# Tuning a minibinder against a BolA-like protein

The target is a BolA-like protein, or possibly one domain of it.

Target sequence: MNVGRPLANSMRKKISDALKPSVLEIVDESWQHAGHSGNPSGDASAETHFNVEIVSEMFEGLNQVKRQRKVYQLLEEEFNEKGLHALQMKTKTPEEYELSAKK

Starting minibinder: SLSPEMRELMRRIFKKTIKIMRELGFNPSLVKDAEQKLEAGEIERLGVMIRHVAFALPERFEKVLKRLKEEGVSEEDIEKLLYYLRFNQ

This is the structural model for those sequences.
Amino acid sequence: MNVGRPLANSMRKKISDALKPSVLEIVDESWQHAGHSGNPSGDASAETHFNVEIVSEMFEGLNQVKRQRKVYQLLEEEFNEKGLHALQMKTKTPEEYELSAKK
Amino acid sequence: SLSPEMRELMRRIFKKTIKIMRELGFNPSLVKDAEQKLEAGEIERLGVMIRHVAFALPERFEKVLKRLKEEGVSEEDIEKLLYYLRFNQ
Repeated sequence: MNVGRPLANSMRKKISDALKPSVLEIVDESWQHAGHSGNPSGDASAETHFNVEIVSEMFEGLNQVKRQRKVYQLLEEEFNEKGLHALQMKTKTPEEYELSAKK
Repeated sequence: SLSPEMRELMRRIFKKTIKIMRELGFNPSLVKDAEQKLEAGEIERLGVMIRHVAFALPERFEKVLKRLKEEGVSEEDIEKLLYYLRFNQ
């Protein structure tokens, strides 16, 4: 049961199942974009804006646009029906991830 | 970054885009967020949102593009919108 974070949990499952990532970080940034000042009631738990990092061998051979489209299309339901507004992402192969970590 | 002319063009197009998204029944929370960003002048953030929607819901966004043309947005301005949304480069 996804009582506290249903959207984040749904995205984690869909991304994990489809892309089998070696690294998957999902950060809820909704509170930065809610536009609410001093009203934490119903909308304080709203999940709308996320930043993710996905490292997957399945990105090999795909340019950044194709990688991002693959991820966005996995999450059609979240955008269409579940209140996802925006998803920033970093998509890397494991080799790219290792190279970026050395810098 | 956007030139002042391109920013104003995007603002005008995004206003129509949000109206059309509301009329076509896109998620109300998303539409309201987009409206708030437009009112606040956050054109770059609004563009990021619309880009993500276009990539996630391509068939629904094609209906938005058809409606933009019907409401008088020129083919040249549609091409500028698509370039901005696709690569922002």

Every structure here is a prediction, and every effect on binding is computed from those structures rather than measured.

## Where helices 2 and 3 meet the target

The predicted outcome of Lys37His + Arg51Leu for engagement of the target is a large loss. In the starting design, Lys37 on helix 2 only grazes the target's His33 and His49, while Arg51 on helix 3 hydrogen-bonds to the target's Gln68. Leucine cannot make that bond, but the variant has no reliable docked structure, so neither mutation can be singled out. The starting design remains the working design.

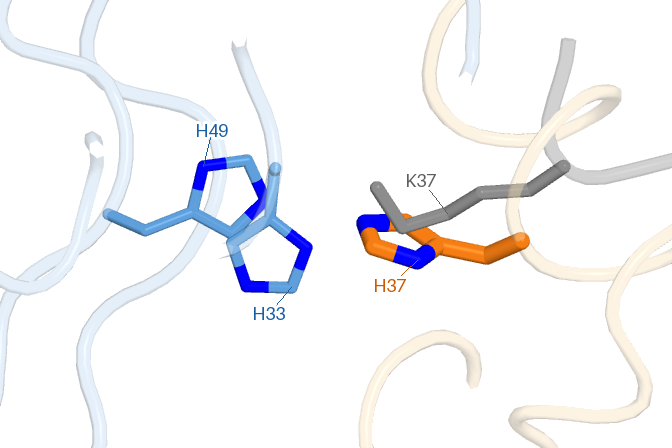
Lys37His near the target's His33 and His49, with the old side chain in gray, the new one in orange and target residues in blue. The close-ups each come from a single predicted structure, whose polar contacts are dashed; a bond that most other predictions lack is treated as absent in the text.

Against the target, Val53Met + Phe55Glu makes for a better binder in the prediction. Both sit on helix 3. Phe55 packs against the target's Arg69 and Tyr72, and glutamate keeps the tyrosine contact while forming a salt bridge with the arginine. Met53, like the valine, only brushes the target's Phe79, and the binder's Arg51 lets go of Gln68. The charge pair is the likeliest source of the gain, though it is not tested alone. Both mutations enter the working design.

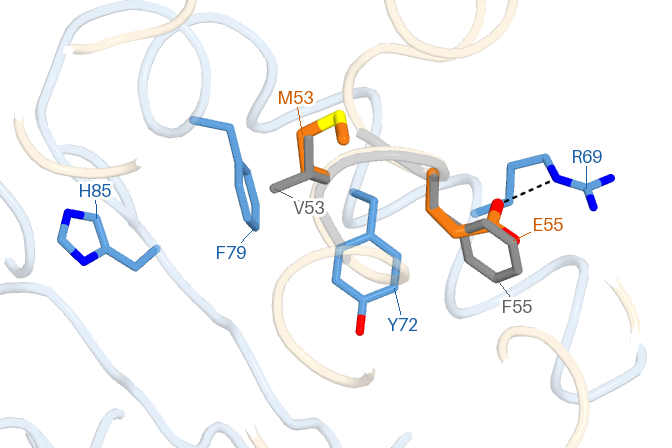
Val53Met + Phe55Glu, with the target's Arg69, Tyr72, Phe79 and His85.

As far as binding the target goes, Arg45Met is predicted to be highly detrimental. Arg45 on helix 3 lies against the target's His33. Methionine offers similar reach without the charged tip, yet no dependable complex emerges. This position may need a polar end, and the arginine stays.

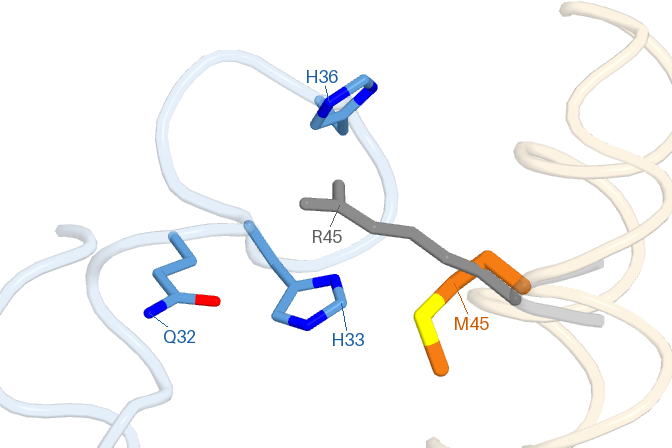
Arg45Met laid onto the earlier design's pose, beside the target's Gln32, His33 and His36.

The computed outcome of Lys32Tyr + Gln36Asn is a steep loss. On helix 2, Lys32 hardly reaches the target's Pro40, whereas Gln36 rests on the target's Ser37 and hydrogen-bonds to its backbone. Asparagine is one carbon shorter and might fall short of that bond, although the bulky tyrosine could also be responsible. The variant's placement is uncertain, and it is dropped.

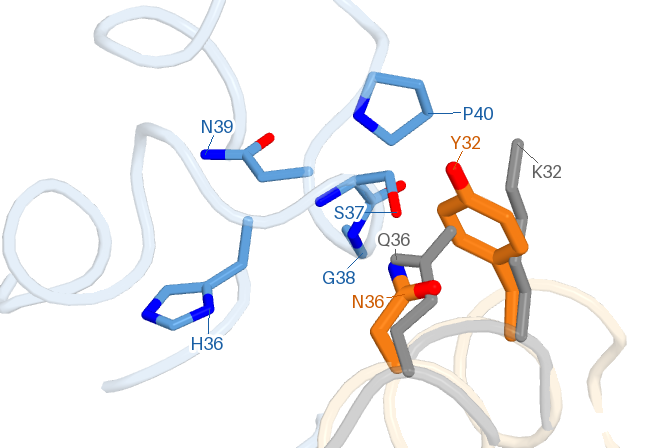
Lys32Tyr + Gln36Asn overlaid on the earlier pose, along the target's His36 to Pro40.

## The surface around the target's Phe79 and His85

His52Ser makes for a much better binder in the model. His52, in the middle of helix 3, hydrogen-bonds to the target's Tyr72 and the backbone of Leu87, and packs against both as well as Phe79, Ala86 and Gln88. Serine keeps the backbone bond and still touches Tyr72, Phe79 and Ala86.

Although this position gives up contacts, others gain them: the binder's Lys37, Val48 and Met49 now settle against the target's His33, Gln88 and Ala86, respectively. A plausible reading is that the histidine ring props the surfaces apart and serine lets them close. Ser52 joins the working design.

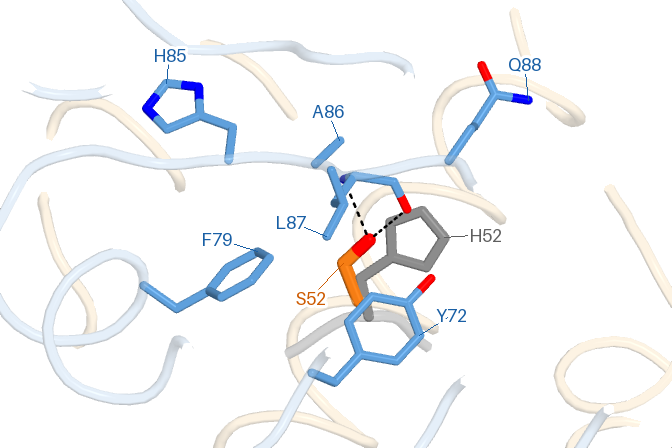
His52Ser among the target's Tyr72, Phe79, His85, Ala86, Leu87 and Gln88.

For predicted binding, Asp33Glu is severely detrimental. Asp33 on helix 2 hydrogen-bonds to two target histidines, His49 and His85, and packs against the latter. Glutamate has the same charge and just one more carbon, yet the variant cannot be placed with confidence. Bridging both rings probably depends on exact length, so aspartate stays.

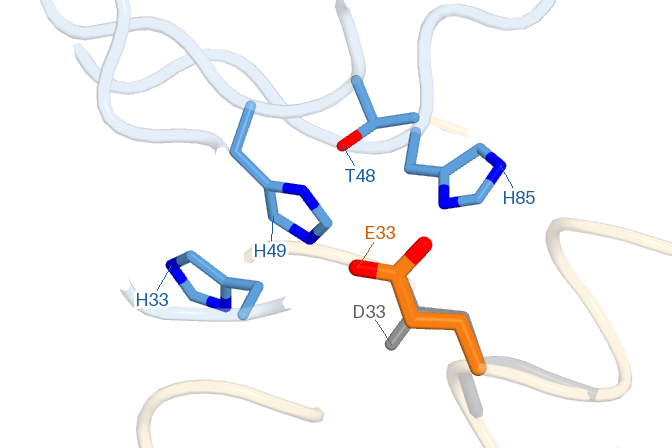
Asp33Glu superimposed on the earlier pose, with the target's His33, Thr48, His49 and His85.

The modelled result of Leu30Asn + Lys37Ile is a major loss. Leu30 on helix 2 packs against the target's His85 and hydrogen-bonds to it through its own backbone. Lys37 now both touches and hydrogen-bonds to the target's His33. Asparagine offers less hydrophobic surface and isoleucine has no side-chain donor, so either could explain the lack of a convincing complex. Neither is kept.

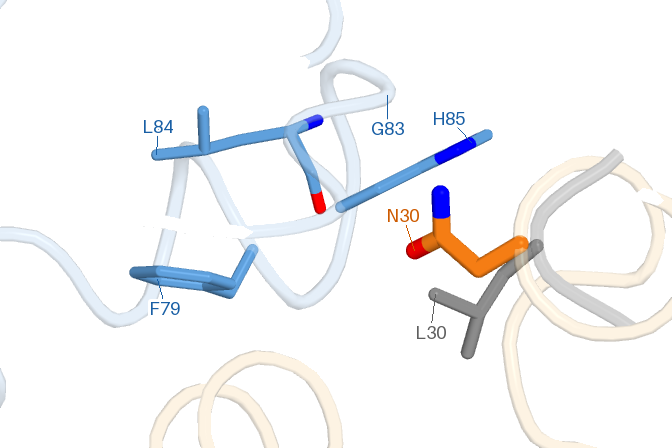
Leu30Asn placed on the earlier pose, near the target's Phe79, Gly83, Leu84 and His85.

Lys37Arg + Ala56Glu is expected to make a far worse binder, again without a trustworthy docked structure. Arginine preserves the charge of Lys37 beside the target's His33, though with a larger tip. The more drastic change is on helix 3, where Ala56 fits against the target's Tyr72 and Phe79. Glutamate would push bulk and charge against those rings, making it the stronger suspect, but the pair leaves this open. The working design stands.

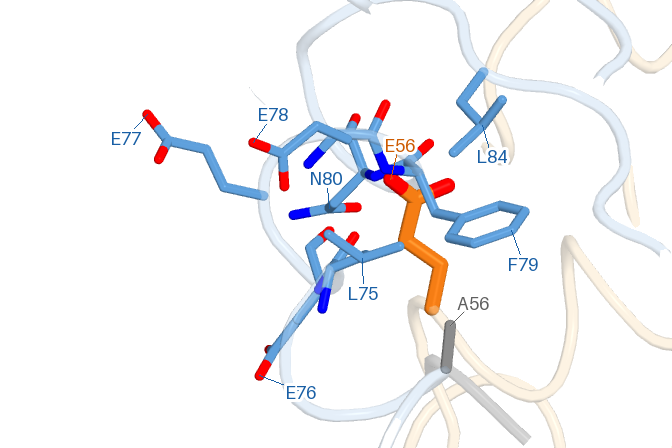
Ala56Glu laid onto the earlier pose, facing the target's Leu75 to Asn80 and Leu84.

Where binding is concerned, Leu30Tyr is predicted to be beneficial. Tyrosine keeps both the packing and the backbone hydrogen bond to the target's His85, while the binder's Met49 slips off the target's Ala86. No new contact explains the gain, though an aromatic ring may cover a histidine better than leucine does. Tyr30 is carried forward.

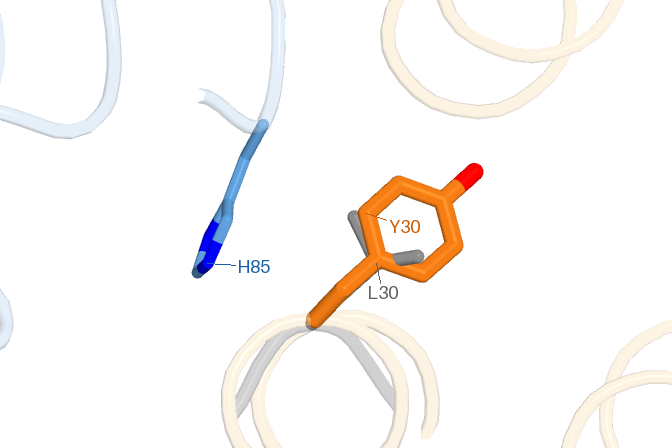
Leu30Tyr against the target's His85.

## The rim of the interface

The predicted outcome of Arg45Glu + Arg86Leu is an improvement. Glu45 packs against the target's His33 as arginine does. With methionine faring poorly here, this suggests that polarity matters more than the sign of the charge.

On helix 5, Arg86 has no steady contact, and leucine only skims the target's Val65. In the starting design, Arg86 lies near the target's Arg69, so removing it may ease repulsion. The credit cannot be divided, and both mutations enter the working design.

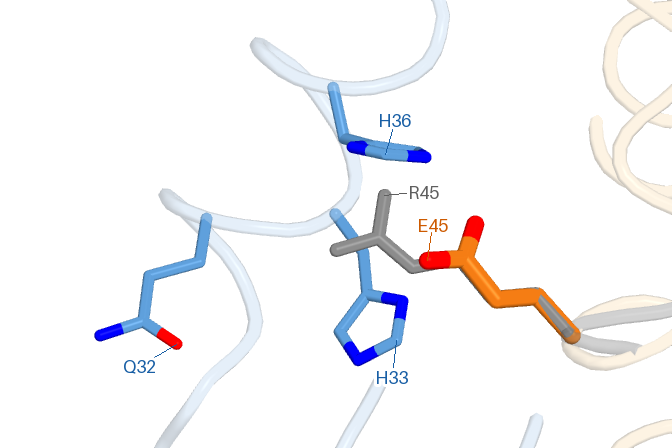
Arg45Glu beside the target's Gln32, His33 and His36.

Asn27His + Ala40His makes for an essentially unchanged binder in the prediction. Asn27, in the loop before helix 2, grazes the target's Asn80 and Gly83, while histidine packs against Glu81 and Gly83. Position 40 on helix 2 barely reaches the target's Ser37 either way, and the binder's Ser29 adds a backbone hydrogen bond to the target's His85. The added contacts bring no net benefit, and the variant is set aside.

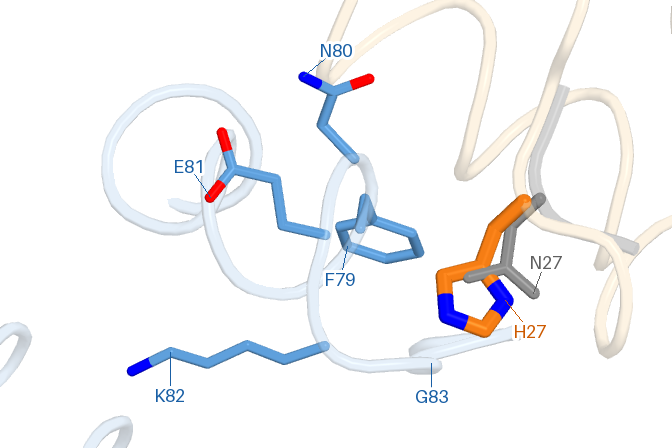
Asn27His next to the target's Phe79, Asn80, Glu81, Lys82 and Gly83.

## The contacts with the target's His85 and Tyr72

For computed binding, Met49Ser is strongly detrimental. Met49 reaches from helix 3 to the target's His85, which the binder's Tyr30 and Asp33 also touch. With serine, no credible complex is found. Such a short, polar side chain presumably leaves a gap beside the ring, and methionine is retained.

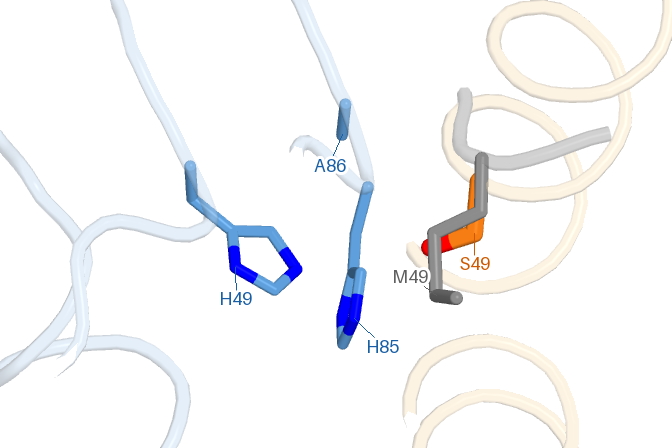
Met49Ser overlaid on the earlier pose, with the target's His49, His85 and Ala86.

The modelled outcome of Ser29Leu + Tyr30Gln is a large loss. Ser29 on helix 2 hydrogen-bonds to the target's His85, while leucine merely brushes His85 and Pro40. Gln30 still packs on His85 but trades the backbone bond to it for bonds to the backbone of the target's Phe79 and Leu84.

Farther away, the binder's Gln89 gains hydrogen bonds to the target's Tyr72 and Met89 backbone, while the binder's Leu57 and Arg60 lose their holds on the target's Glu76 and Asn80, respectively. The binder seems to shift once its grip on His85 loosens. Both mutations are discarded.

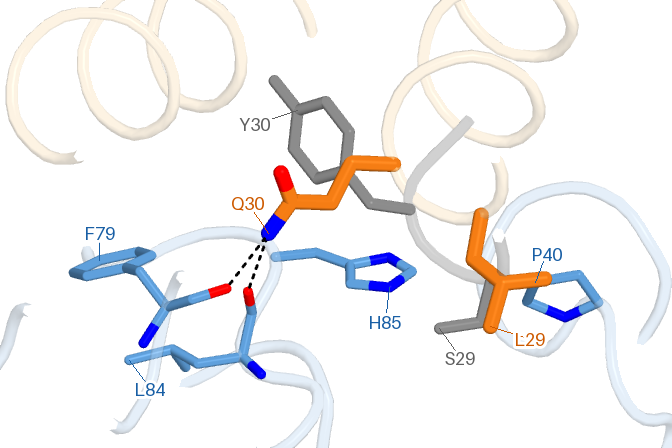
Ser29Leu + Tyr30Gln, with the target's Pro40, Phe79, Leu84 and His85.

Ala56Leu is predicted to make a much worse binder. Alanine now packs on the target's Phe79, and leucine reaches Tyr72 too. The binder's Tyr30 and Leu57 also gain contact with Phe79, and its Val48 with the target's Ala86. However, the binder's Ser29 and Tyr30 lose their hydrogen bonds to His85, and its Arg51 comes off Tyr72. The extra bulk appears to lever the binder out of position, which would also fit the earlier glutamate variant. Alanine stays.

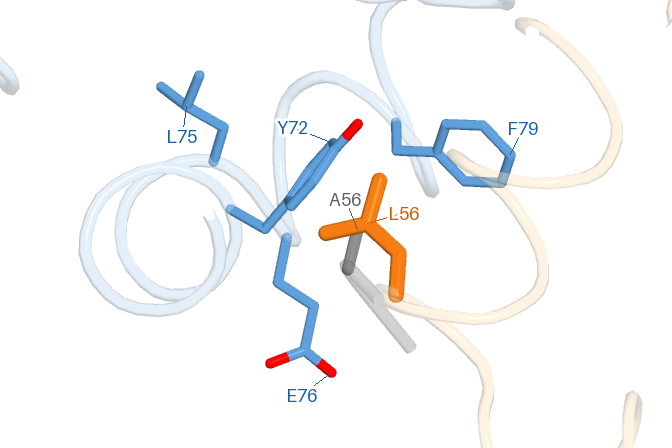
Ala56Leu facing the target's Tyr72, Leu75, Glu76 and Phe79.

In the prediction, Ser29Glu + Arg51Lys is very detrimental to binding. Arg51 once again hydrogen-bonds to the target's Gln68, as well as packing on Tyr72, and lysine does both. Glu29, however, hardly touches the target's His85 and loses serine's hydrogen bond. Tyr30's backbone bond goes too, and the binder's Leu57 takes over from Met53 against the target's Phe79. The contacts point to position 29, without isolating it, and neither mutation is adopted.

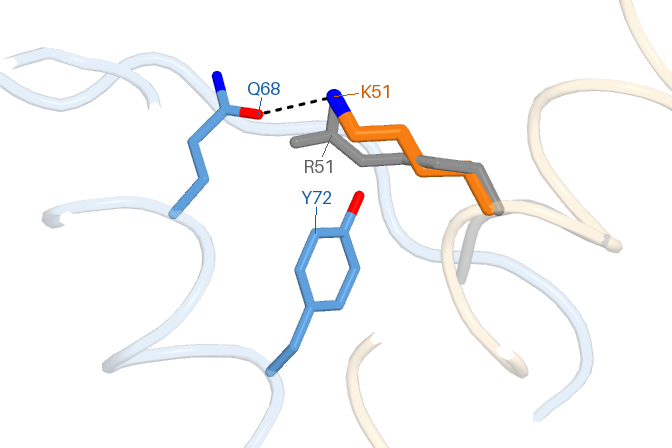
Arg51Lys with the target's Gln68 and Tyr72.

## Helix 3 and the loop leading into it

The computed outcome of Glu42Leu is no appreciable change. This loop glutamate only skims the target's His36 and Ser37, and leucine skims Ser37 alone. Such light contact probably gives the charge little role, and the working design keeps Glu42.

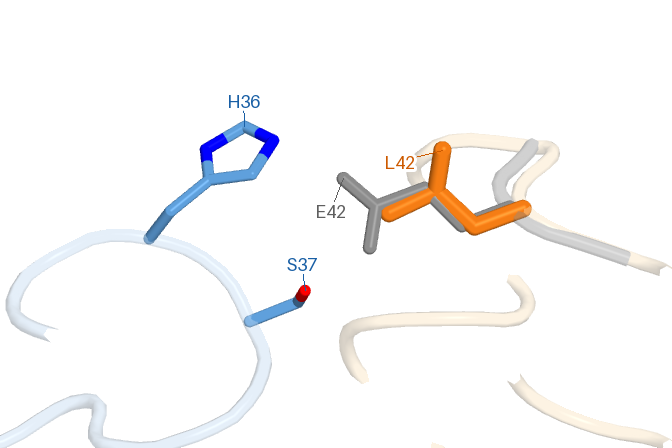
Glu42Leu near the target's His36 and Ser37.

Val48Ile makes for about the same binder in the model. Both branched side chains pack from helix 3 against the target's Gln88. There appears to be room for the extra carbon but no reward for it, so valine remains.

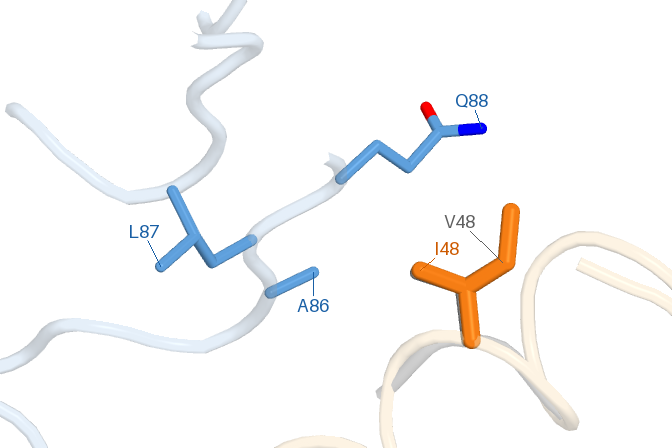
Val48Ile beside the target's Ala86, Leu87 and Gln88.

As far as predicted binding goes, Ser52Leu is sharply detrimental. Serine nestles against the target's Tyr72 and Phe79 and hydrogen-bonds to the Leu87 backbone. Leucine adds bulk, has no hydroxyl, and yields no reliable complex. Since histidine also trails serine, this spot seems to prefer a small polar residue. Ser52 stays.

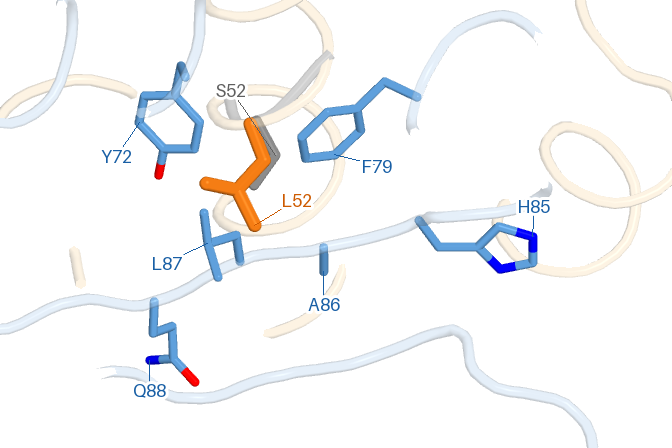
Ser52Leu laid onto the earlier pose, among the target's Tyr72, Phe79 and His85 to Gln88.

## What this target wants from a binder

The best design carries Leu30Tyr + Arg45Glu + His52Ser + Val53Met + Phe55Glu + Arg86Leu. Its interface is modelled with confidence, and it is predicted to bind far better than the starting design.

Final sequence: SLSPEMRELMRRIFKKTIKIMRELGFNPSYVKDAEQKLEAGEIEELGVMIRSMAEALPERFEKVLKRLKEEGVSEEDIEKLLYYLLFNQ

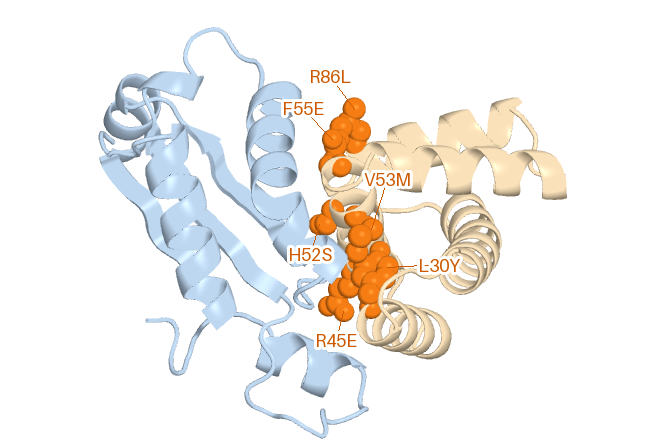
The final complex, with the target in pale blue, the binder in pale orange and side chains that differ from the start as orange spheres.

The predictions favor a binder that surrounds the target's His85. That means a small hydrogen-bonding residue at binder position 29, an aromatic at 30, a long hydrophobic side chain at 49, and aspartate at 33 to bridge to the target's His49.

Against the target's Tyr72 and Phe79, they favor small side chains, serine at 52 and alanine at 56. Around this core, the best design pairs Glu55 with the target's Arg69, Arg51 with Gln68 and Arg60 with Asn80, and rests Leu57 on Glu76 and Asn80. Position 45 seems to need a polar residue, while 27, 40, 42 and 48 tolerate the changes tried.

The predictions argue against bulk at 52 or 56, a longer acid at 33, a short side chain at 49 and a hydrophobic one at 45. Above all, they disfavor gaining contacts elsewhere at the cost of the hydrogen bonds to the target's His85.